# Designing a nanobody against an ArsR family regulator

A phenylalanine projects from a helix of the target, an ArsR family transcriptional regulator from Roseospira, with an arginine beside it and strands nearby. A nanobody is altered against this site, each trial starting from the best design so far, called the parent. All structures and outcomes here are computed predictions, with nothing measured in the laboratory.

Target sequence: MIDAKDAKEVAAQEQRLLILRALMDTPAREMNDGMARTALDFRGHRLGIDRVRILLSWLRDARCVEIEDLGQYWVARLTPLGAEVVRAQTVLPGVAHPQDVR

Starting nanobody: QVQLQESGGGLVQAGGSLRLSCAASGHTSSINVMGWFRQAPGKEREFVGAINWATGSTSYADSVKDRFTISRDNAKNTVYLEMNNLKPEDTAVYYCAALVFYGSGPPQGYAKIYWGQGTQVTVSS

Modelled complex:
């Protein structure tokens, strides 16, 4: 039986990777928080915007994204490190490995 | 606006195979990711798999990994779902979906999900 605490962290690590993938899939490697929310929804992760911002803040603190806070919007931009994580060129604790996420 | 049309559903025996198609029309140049979802009676719609429109990179739900394959034909604006080793548990209405990003830059961009009408897949035991 998986501990509920562990299941939440596993889900968060997957959601962090999915955000990085979504950024990688945009031409400018950037998106606002609403777009990130919708990209997660597309993968079956229906989250409120506050939860999405927690994920984005984690990724910023880990240097995988930069965040511009415009008040009503946050804009996330993929960094070179974030791109390396998506490409499995770097392993980052707290982000699911790309080969392990569906 | 994007329109999606699924086809290829039907009745198949357990262990069999089926290929679904989803033709996209409209403003297809804005499509970011195409995906397949399914909904069994009395259950919530669930993710099956997705393909990045530009790169062709795919991902799948655990329940269908190694049995289902998503591919695309860019010339026809069509994605496919090849389903092998089908099980009665795969019985559902299958929906094609498109994730579309609008906007030329921050902060004004937004995303929208478009859905097809669904096609029934029934797997008999």
């Amino acid at each position: 039986m998986i501990d509920a605490k562990d299941a939440k962290e596993v889900a968060a690590q997957e959601q962090r990777l999915l955000i990085l993938r979504a950024l990688m899939d945009t031409p400018a490697r950037e998106m606002n928080d609403g777009m990130a929310r919708t990209a997660l929804d597309f993968r079956g992760h229906r989250l409120g915007i506050d939860r999405v911002r927690i994920l984005l803040s984690w990724l910023r603190d880990a240097r995988c994204v930069e965040i511009e806070d415009l008040g009503q919007y946050w804009v996330a931009r993929l960094t070179p490190l974030g791109a390396e994580v998506v490409r499995a060129q770097t392993v980052l604790p707290g982000v699911a490995h790309p080969q392990d996420v569906r | 606006q994007v329109q999606l049309q699924e086809s290829g559903g039907g009745l198949v025996q357990a262990g069999g195979s089926l290929r679904l198609s989803c033709a996209a029309s409209g403003h297809t140049s804005s499509i970011n990711v195409m995906g397949w979802f399914r909904q069994a009676p009395g259950k919530e719609r669930e993710f099956v798999g997705a393909i990045n429109w530009a790169t062709g990179s795919t991902s799948y739900a655990d329940s269908v990994k190694d049995r289902f394959t998503i591919s695309r034909d860019n010339a026809k604006n069509t994605v496919y779902l090849e389903m092998n080793n089908l099980k009665p548990e795969d019985t559902a209405v299958y929906y094609c979906a498109a994730l579309v990003f609008y906007g030329s830059g921050p902060p004004q961009g937004y995303a929208k999900i478009y859905w097809g009408q669904g096609t029934q897949v029934t797997v008999s035991s």

Numbering runs sequentially along each chain and follows no antibody scheme. Target residues are always identified as such; all others belong to the nanobody.

## Trial 1

Ala97 to Tyr and Pro107 to Met both alter CDR3. Ala97 rests against target Phe42, while Pro107 touches target Tyr73 and makes a backbone hydrogen bond to target Asn32. The pair is predicted to weaken binding greatly. No reliable pose emerges; crowding by tyrosine or loss of proline's rigidity could be responsible.

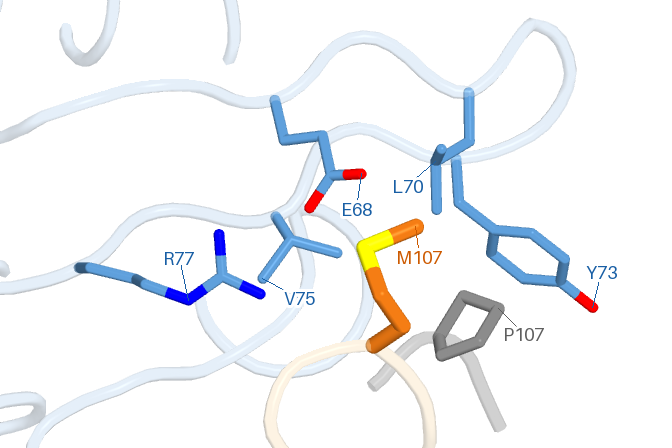
Pro107 to Met is overlaid on the parent's pose near target Leu70, Tyr73 and Val75, with the old side chain gray, the new orange and the target blue. Throughout, dashed lines are the polar contacts of just the one model drawn; the description keeps to bonds found in a majority of the models.

## Trial 2

Leu99 to His accompanies Pro107 to Asn. Leu99, in CDR3, lies against target Ala39 and Phe42, and Pro107 against target Tyr73. This variant is far inferior by the score. Its placement is uncertain, perhaps because polar groups now face nonpolar surfaces, though the substitutions cannot be judged separately.

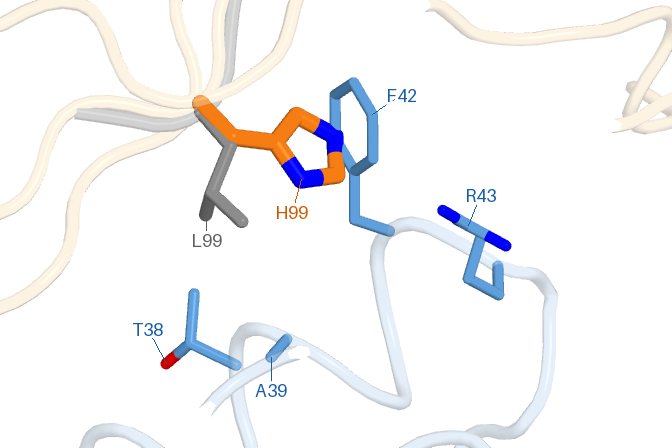
Leu99 to His is overlaid on the parent's pose beside target Thr38, Ala39, Phe42 and Arg43.

## Trial 3

Ala54 to Ile in CDR2 is paired with Gly105 to Tyr in CDR3. Ala54 has no consistent contact, and Gly105 only grazes target Glu30. The modelled interface improves, and both substitutions enter the parent.

Tyr105 lies across target Glu68, Leu70 and Val75 and hydrogen-bonds to target Glu68 and Arg77. Ser104 gains a hydrogen bond to target Glu30, although Pro107 loses its own to target Asn32. Ile54 makes no lasting contact, so the tyrosine seems the likelier contributor, but this trial does not isolate it.

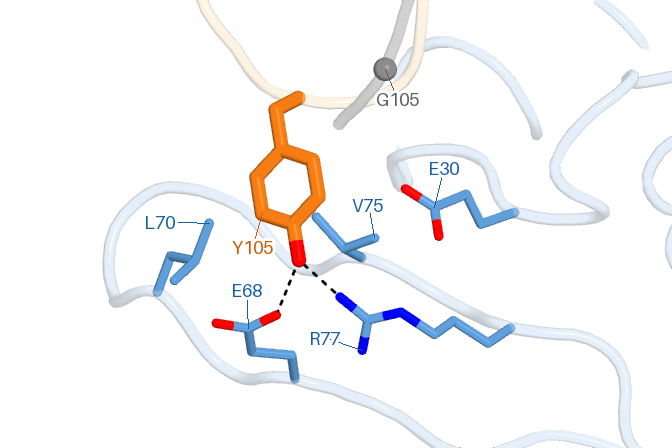
Gly105 to Tyr appears near target Glu68, Leu70, Val75 and Arg77, with the old binder overlaid on the new pose.

## Trial 4

Tyr102 to His changes a CDR3 residue that just brushes target Met35. Predicted binding is essentially unchanged, and the parent stays. Histidine is equally peripheral, which probably explains the indifference.

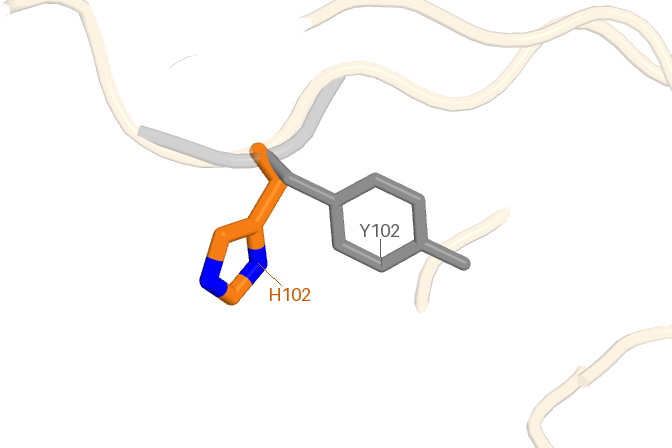
Tyr102 to His is shown with no target residue close enough to draw.

## Trial 5

Ser104 to Tyr replaces a CDR3 residue that hydrogen-bonds to target Glu30 and pairs backbone to backbone with target Asn32. The score is about level, so serine is retained. Tyrosine preserves the backbone pairing and spreads over target Thr26, Pro27, Glu30 and Met35. That packing may offset the lost hydrogen bond to Glu30 on the target.

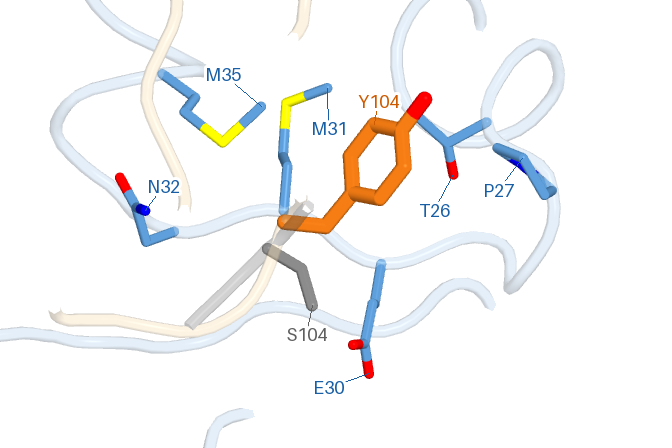
Ser104 to Tyr is shown among target Thr26, Pro27, Glu30, Asn32 and Met35.

## Trial 6

Tyr105 to Asn exchanges the ring covering target Glu68, Leu70 and Val75 for a short amide. The substitution is expected to reduce affinity and is dropped. Asparagine finds no stable partner, the pose shifts, and the salt bridge from framework Glu44 to target Arg46 disappears. Polarity alone apparently cannot replace tyrosine's reach and flat surface.

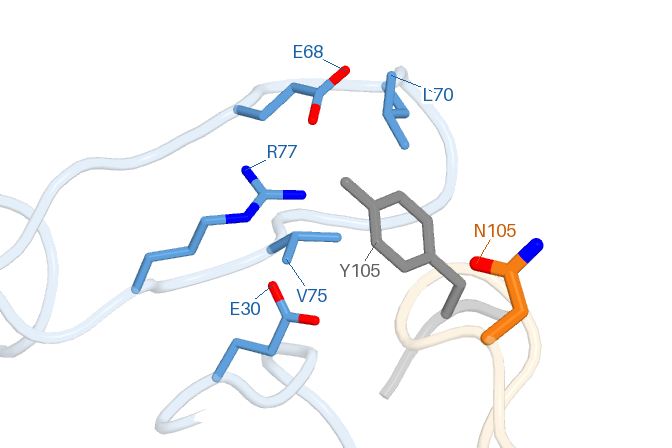
Tyr105 to Asn is shown near target Glu68, Leu70, Val75 and Arg77.

## Trial 7

Gly35 to Phe in CDR1 comes with Tyr110 to Met in CDR3. Gly35 lightly touches target Phe42, and Tyr110 skims target Asn32 and Met35. The modelled interface deteriorates sharply, leaving no dependable pose. Glycine may leave room that the target's ring needs, although the methionine could also be at fault.

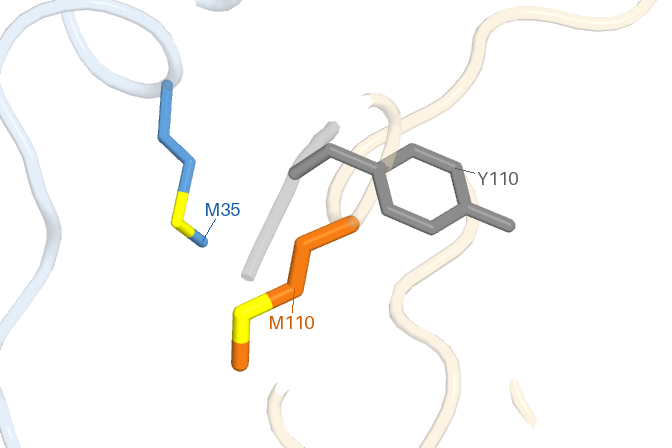
Tyr110 to Met is overlaid on the parent's pose near target Met35.

## Trial 8

Tyr102 to Val is combined with Ile113 to Trp. Tyr102 scarcely reaches target Met35, whereas Ile113, in CDR3, sits against target Thr38 and Phe42. A large loss of affinity is expected. The complex has no convincing arrangement. Tryptophan may be too bulky here, but valine's effect is untested alone.

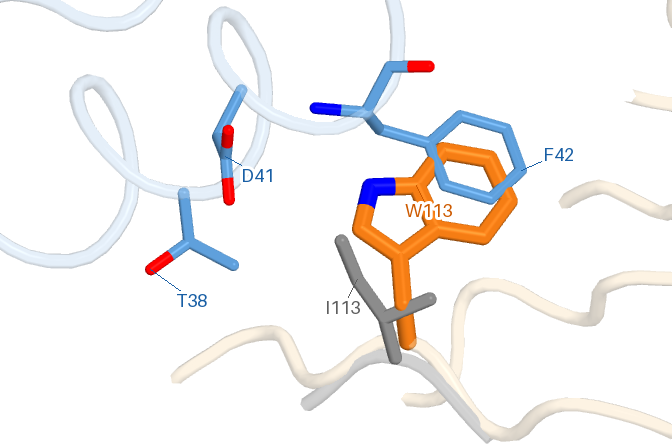
Ile113 to Trp is overlaid on the parent's pose beside target Thr38, Asp41 and Phe42.

## Trial 9

Pro106 to Gly and Ala111 to Ser both fall in CDR3. Pro106 contacts target Asn32 and Tyr73, and Ala111 contacts target Met35 and Thr38. Together they are predicted to weaken binding substantially.

Ser111 adds a hydrogen bond to target Thr38, and the Gly106 backbone adds one to target Tyr73. However, Ser104 loses its backbone pairing with target Asn32, and Lys65 approaches the like-charged target Arg102. A more flexible loop may cost more than the new bonds return.

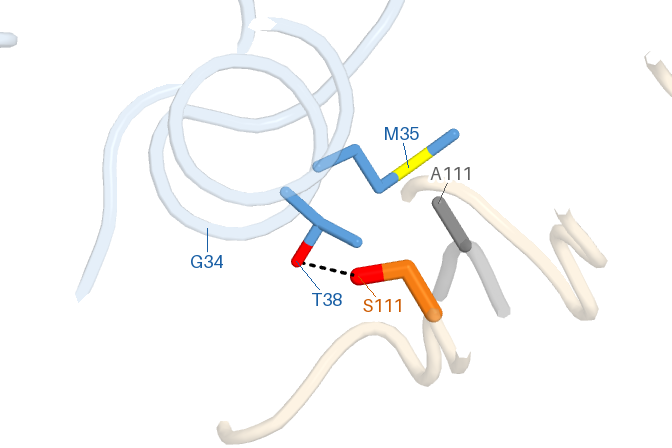
Ala111 to Ser is shown beside target Gly34, Met35 and Thr38.

## Trial 10

Val33 to Gln alters a CDR1 residue that leans on target Phe42. The result is far superior by the score and becomes the parent.

Glutamine keeps that contact and hydrogen-bonds to target Arg43. Nearby, the nanobody's Asn32 now hydrogen-bonds to target Asp25, which Ile54 also touches. Glutamine seems suited to this boundary, offering methylene groups to the ring and an amide to the arginine.

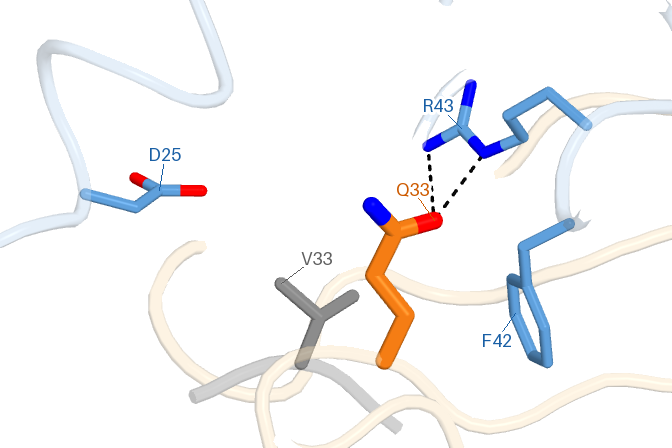
Val33 to Gln is shown with target Asp25, Phe42 and Arg43.

## Trial 11

Ala97 to Ile and Leu99 to Arg change neighbors of target Phe42; Leu99 also meets target Thr38 and Ala39. Predicted binding weakens severely, and no trustworthy pose remains. Extra bulk at 97, a buried charge at 99, or both could disrupt this nonpolar cluster.

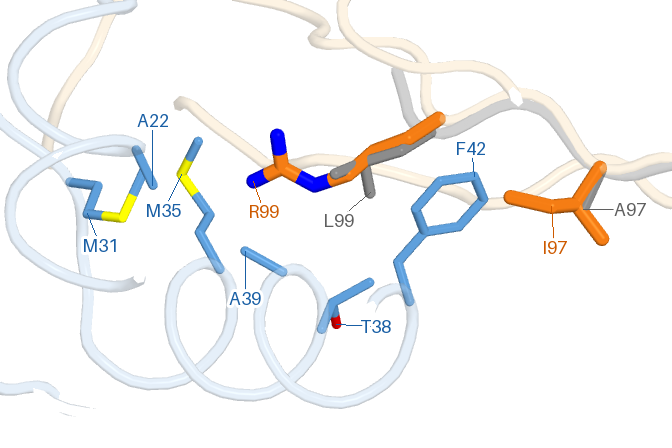
Leu99 to Arg and Ala97 to Ile are overlaid on the parent's pose near target Thr38, Ala39 and Phe42.

## Trial 12

Gly109 to Ser adds a side chain where the CDR3 backbone hydrogen-bonds to target Asn32. The modelled interface deteriorates, so glycine stays. Serine keeps that bond and touches target Met35, but Gln33 loses its hydrogen bond to target Arg43, and Ser104 its bond to target Glu30. Even a small addition may disturb the loop's seating.

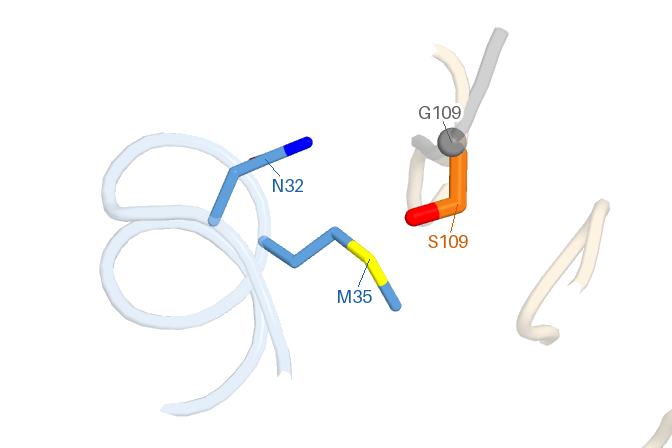
Gly109 to Ser is shown beside target Asn32 and Met35.

## Trial 13

Phe101 to Arg joins Ser104 to Arg in CDR3. Phe101 nestles among target Thr26, Met31, Met35 and Ala39, while Ser104 engages target Glu30 and Asn32. The pair is expected to reduce affinity drastically. No pose is well supported. Charge probably suits the methionine-rich patch poorly, though either arginine could do the damage.

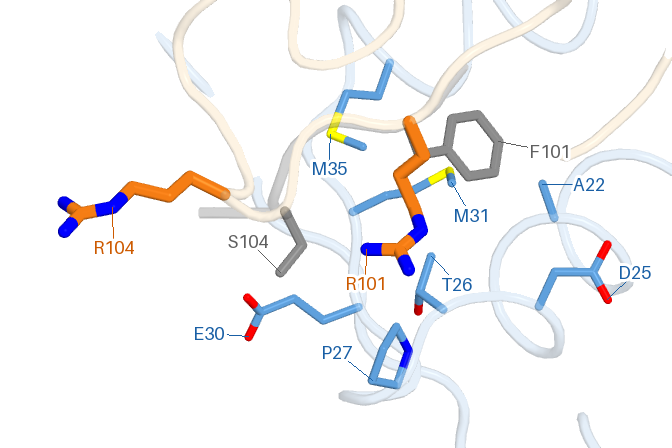
Phe101 to Arg and Ser104 to Arg are overlaid on the parent's pose near target Thr26, Glu30, Met31 and Met35.

## Trial 14

Tyr105 to Gly removes the side chain that hydrogen-bonds to target Glu68 and covers target Leu70 and Val75. By the score, this is far inferior. Glycine holds no consistent contact, and Ser104 lets go of target Glu30. With Ile54 still present, the loss supports a contribution from the tyrosine itself.

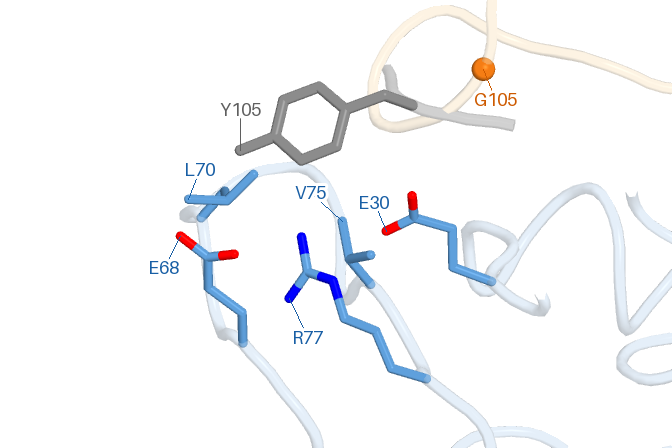
Tyr105 to Gly is shown near target Glu30, Glu68, Leu70 and Val75.

## Trial 15

Ser104 to Lys changes the partner of target Glu30 and Asn32 on its own. It is predicted to weaken binding markedly. Despite the nearby negative charge, lysine makes no persistent contact, and Tyr105 loses its hydrogen bond to target Glu68. Since tyrosine is tolerated at 104, size alone is an unlikely cause; the lost backbone pairing may matter more.

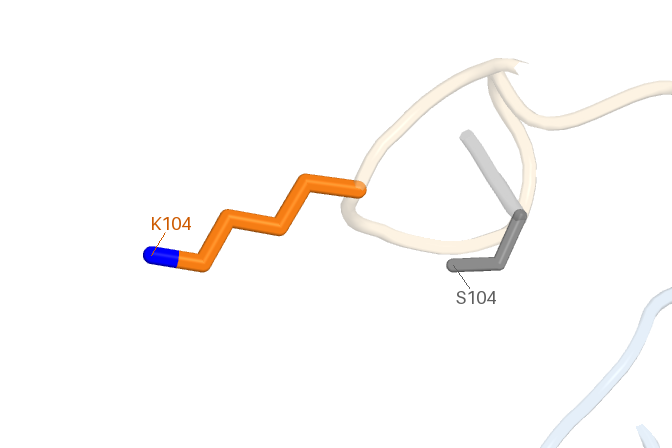
Ser104 to Lys is shown with the old binder overlaid on the new pose and no target residue close enough to draw.

## Trial 16

Met34 to Leu in CDR1 is paired with Ala98 to Phe in CDR3, both marginal neighbors of target Phe42. Affinity is expected to fall, and neither is kept. The new residues remain marginal, while Ala97 loses contact with target Phe42 and Glu44 with target Arg46. The contacts do not reveal why.

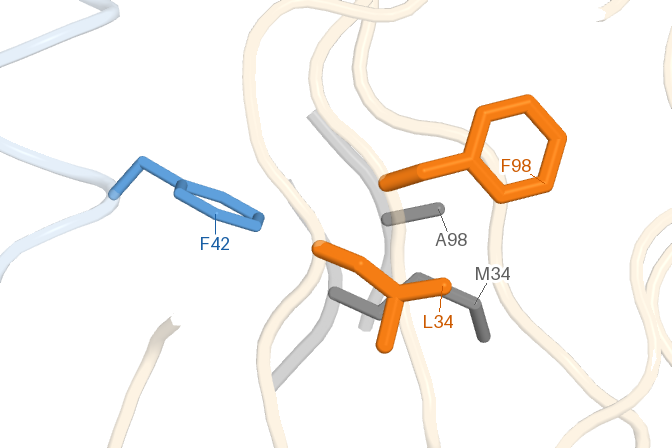
Met34 to Leu and Ala98 to Phe are shown with target Phe42.

## Trial 17

Tyr105 to Ala leaves a methyl group in place of the ring over target Glu68, Leu70 and Val75. The variant is inferior by the score. Alanine merely grazes target Glu30 and Asn32, and Pro107 leaves target Tyr73. Like asparagine and glycine, it seems too short to cover this surface.

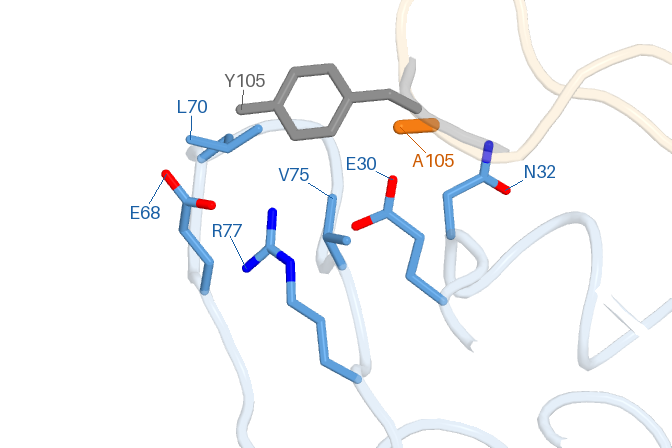
Tyr105 to Ala is shown near target Glu30, Glu68, Leu70 and Val75.

## What this target wants

The best design comes from trial 10 and carries Gln33, Ile54 and Tyr105. It is far superior to the start by the score, with a confidently predicted interface.

Final nanobody: QVQLQESGGGLVQAGGSLRLSCAASGHTSSINQMGWFRQAPGKEREFVGAINWITGSTSYADSVKDRFTISRDNAKNTVYLEMNNLKPEDTAVYYCAALVFYGSYPPQGYAKIYWGQGTQVTVSS

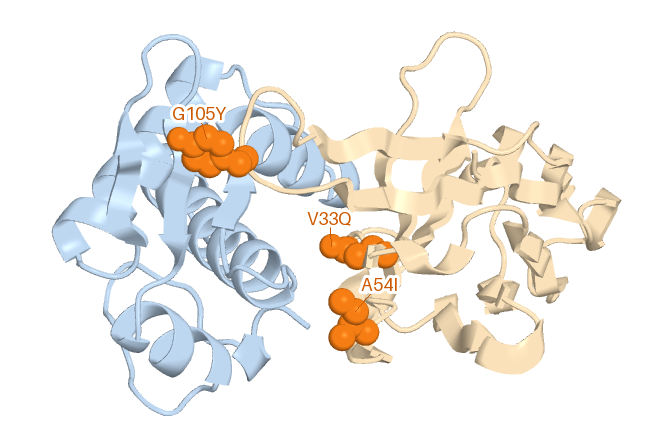
The final complex shows the target in pale blue, the binder in pale orange and side chains that differ from the start as orange spheres.

The predictions favor a nonpolar surround for target Phe42, supplied by Phe37, Phe47, Ala50, Ala97, Leu99 and Ile113, with Phe101 on the adjacent methionines. At its edge they favor hydrogen-bonding side chains: Gln33 and Ser59 for target Arg43, and Asn32 and Asn52 for target Asp25. Glu44 complements the charge of target Arg46.

Along the target's strands, they favor tyrosine at 105, glycine at 109, and serine or tyrosine at 104, both of which preserve backbone pairing with target Asn32. Small side chains at 105 and lysine at 104 are best avoided. Adding bulk or charge around target Phe42 and replacing Pro106 or Pro107 also look risky, although that evidence comes only from paired substitutions.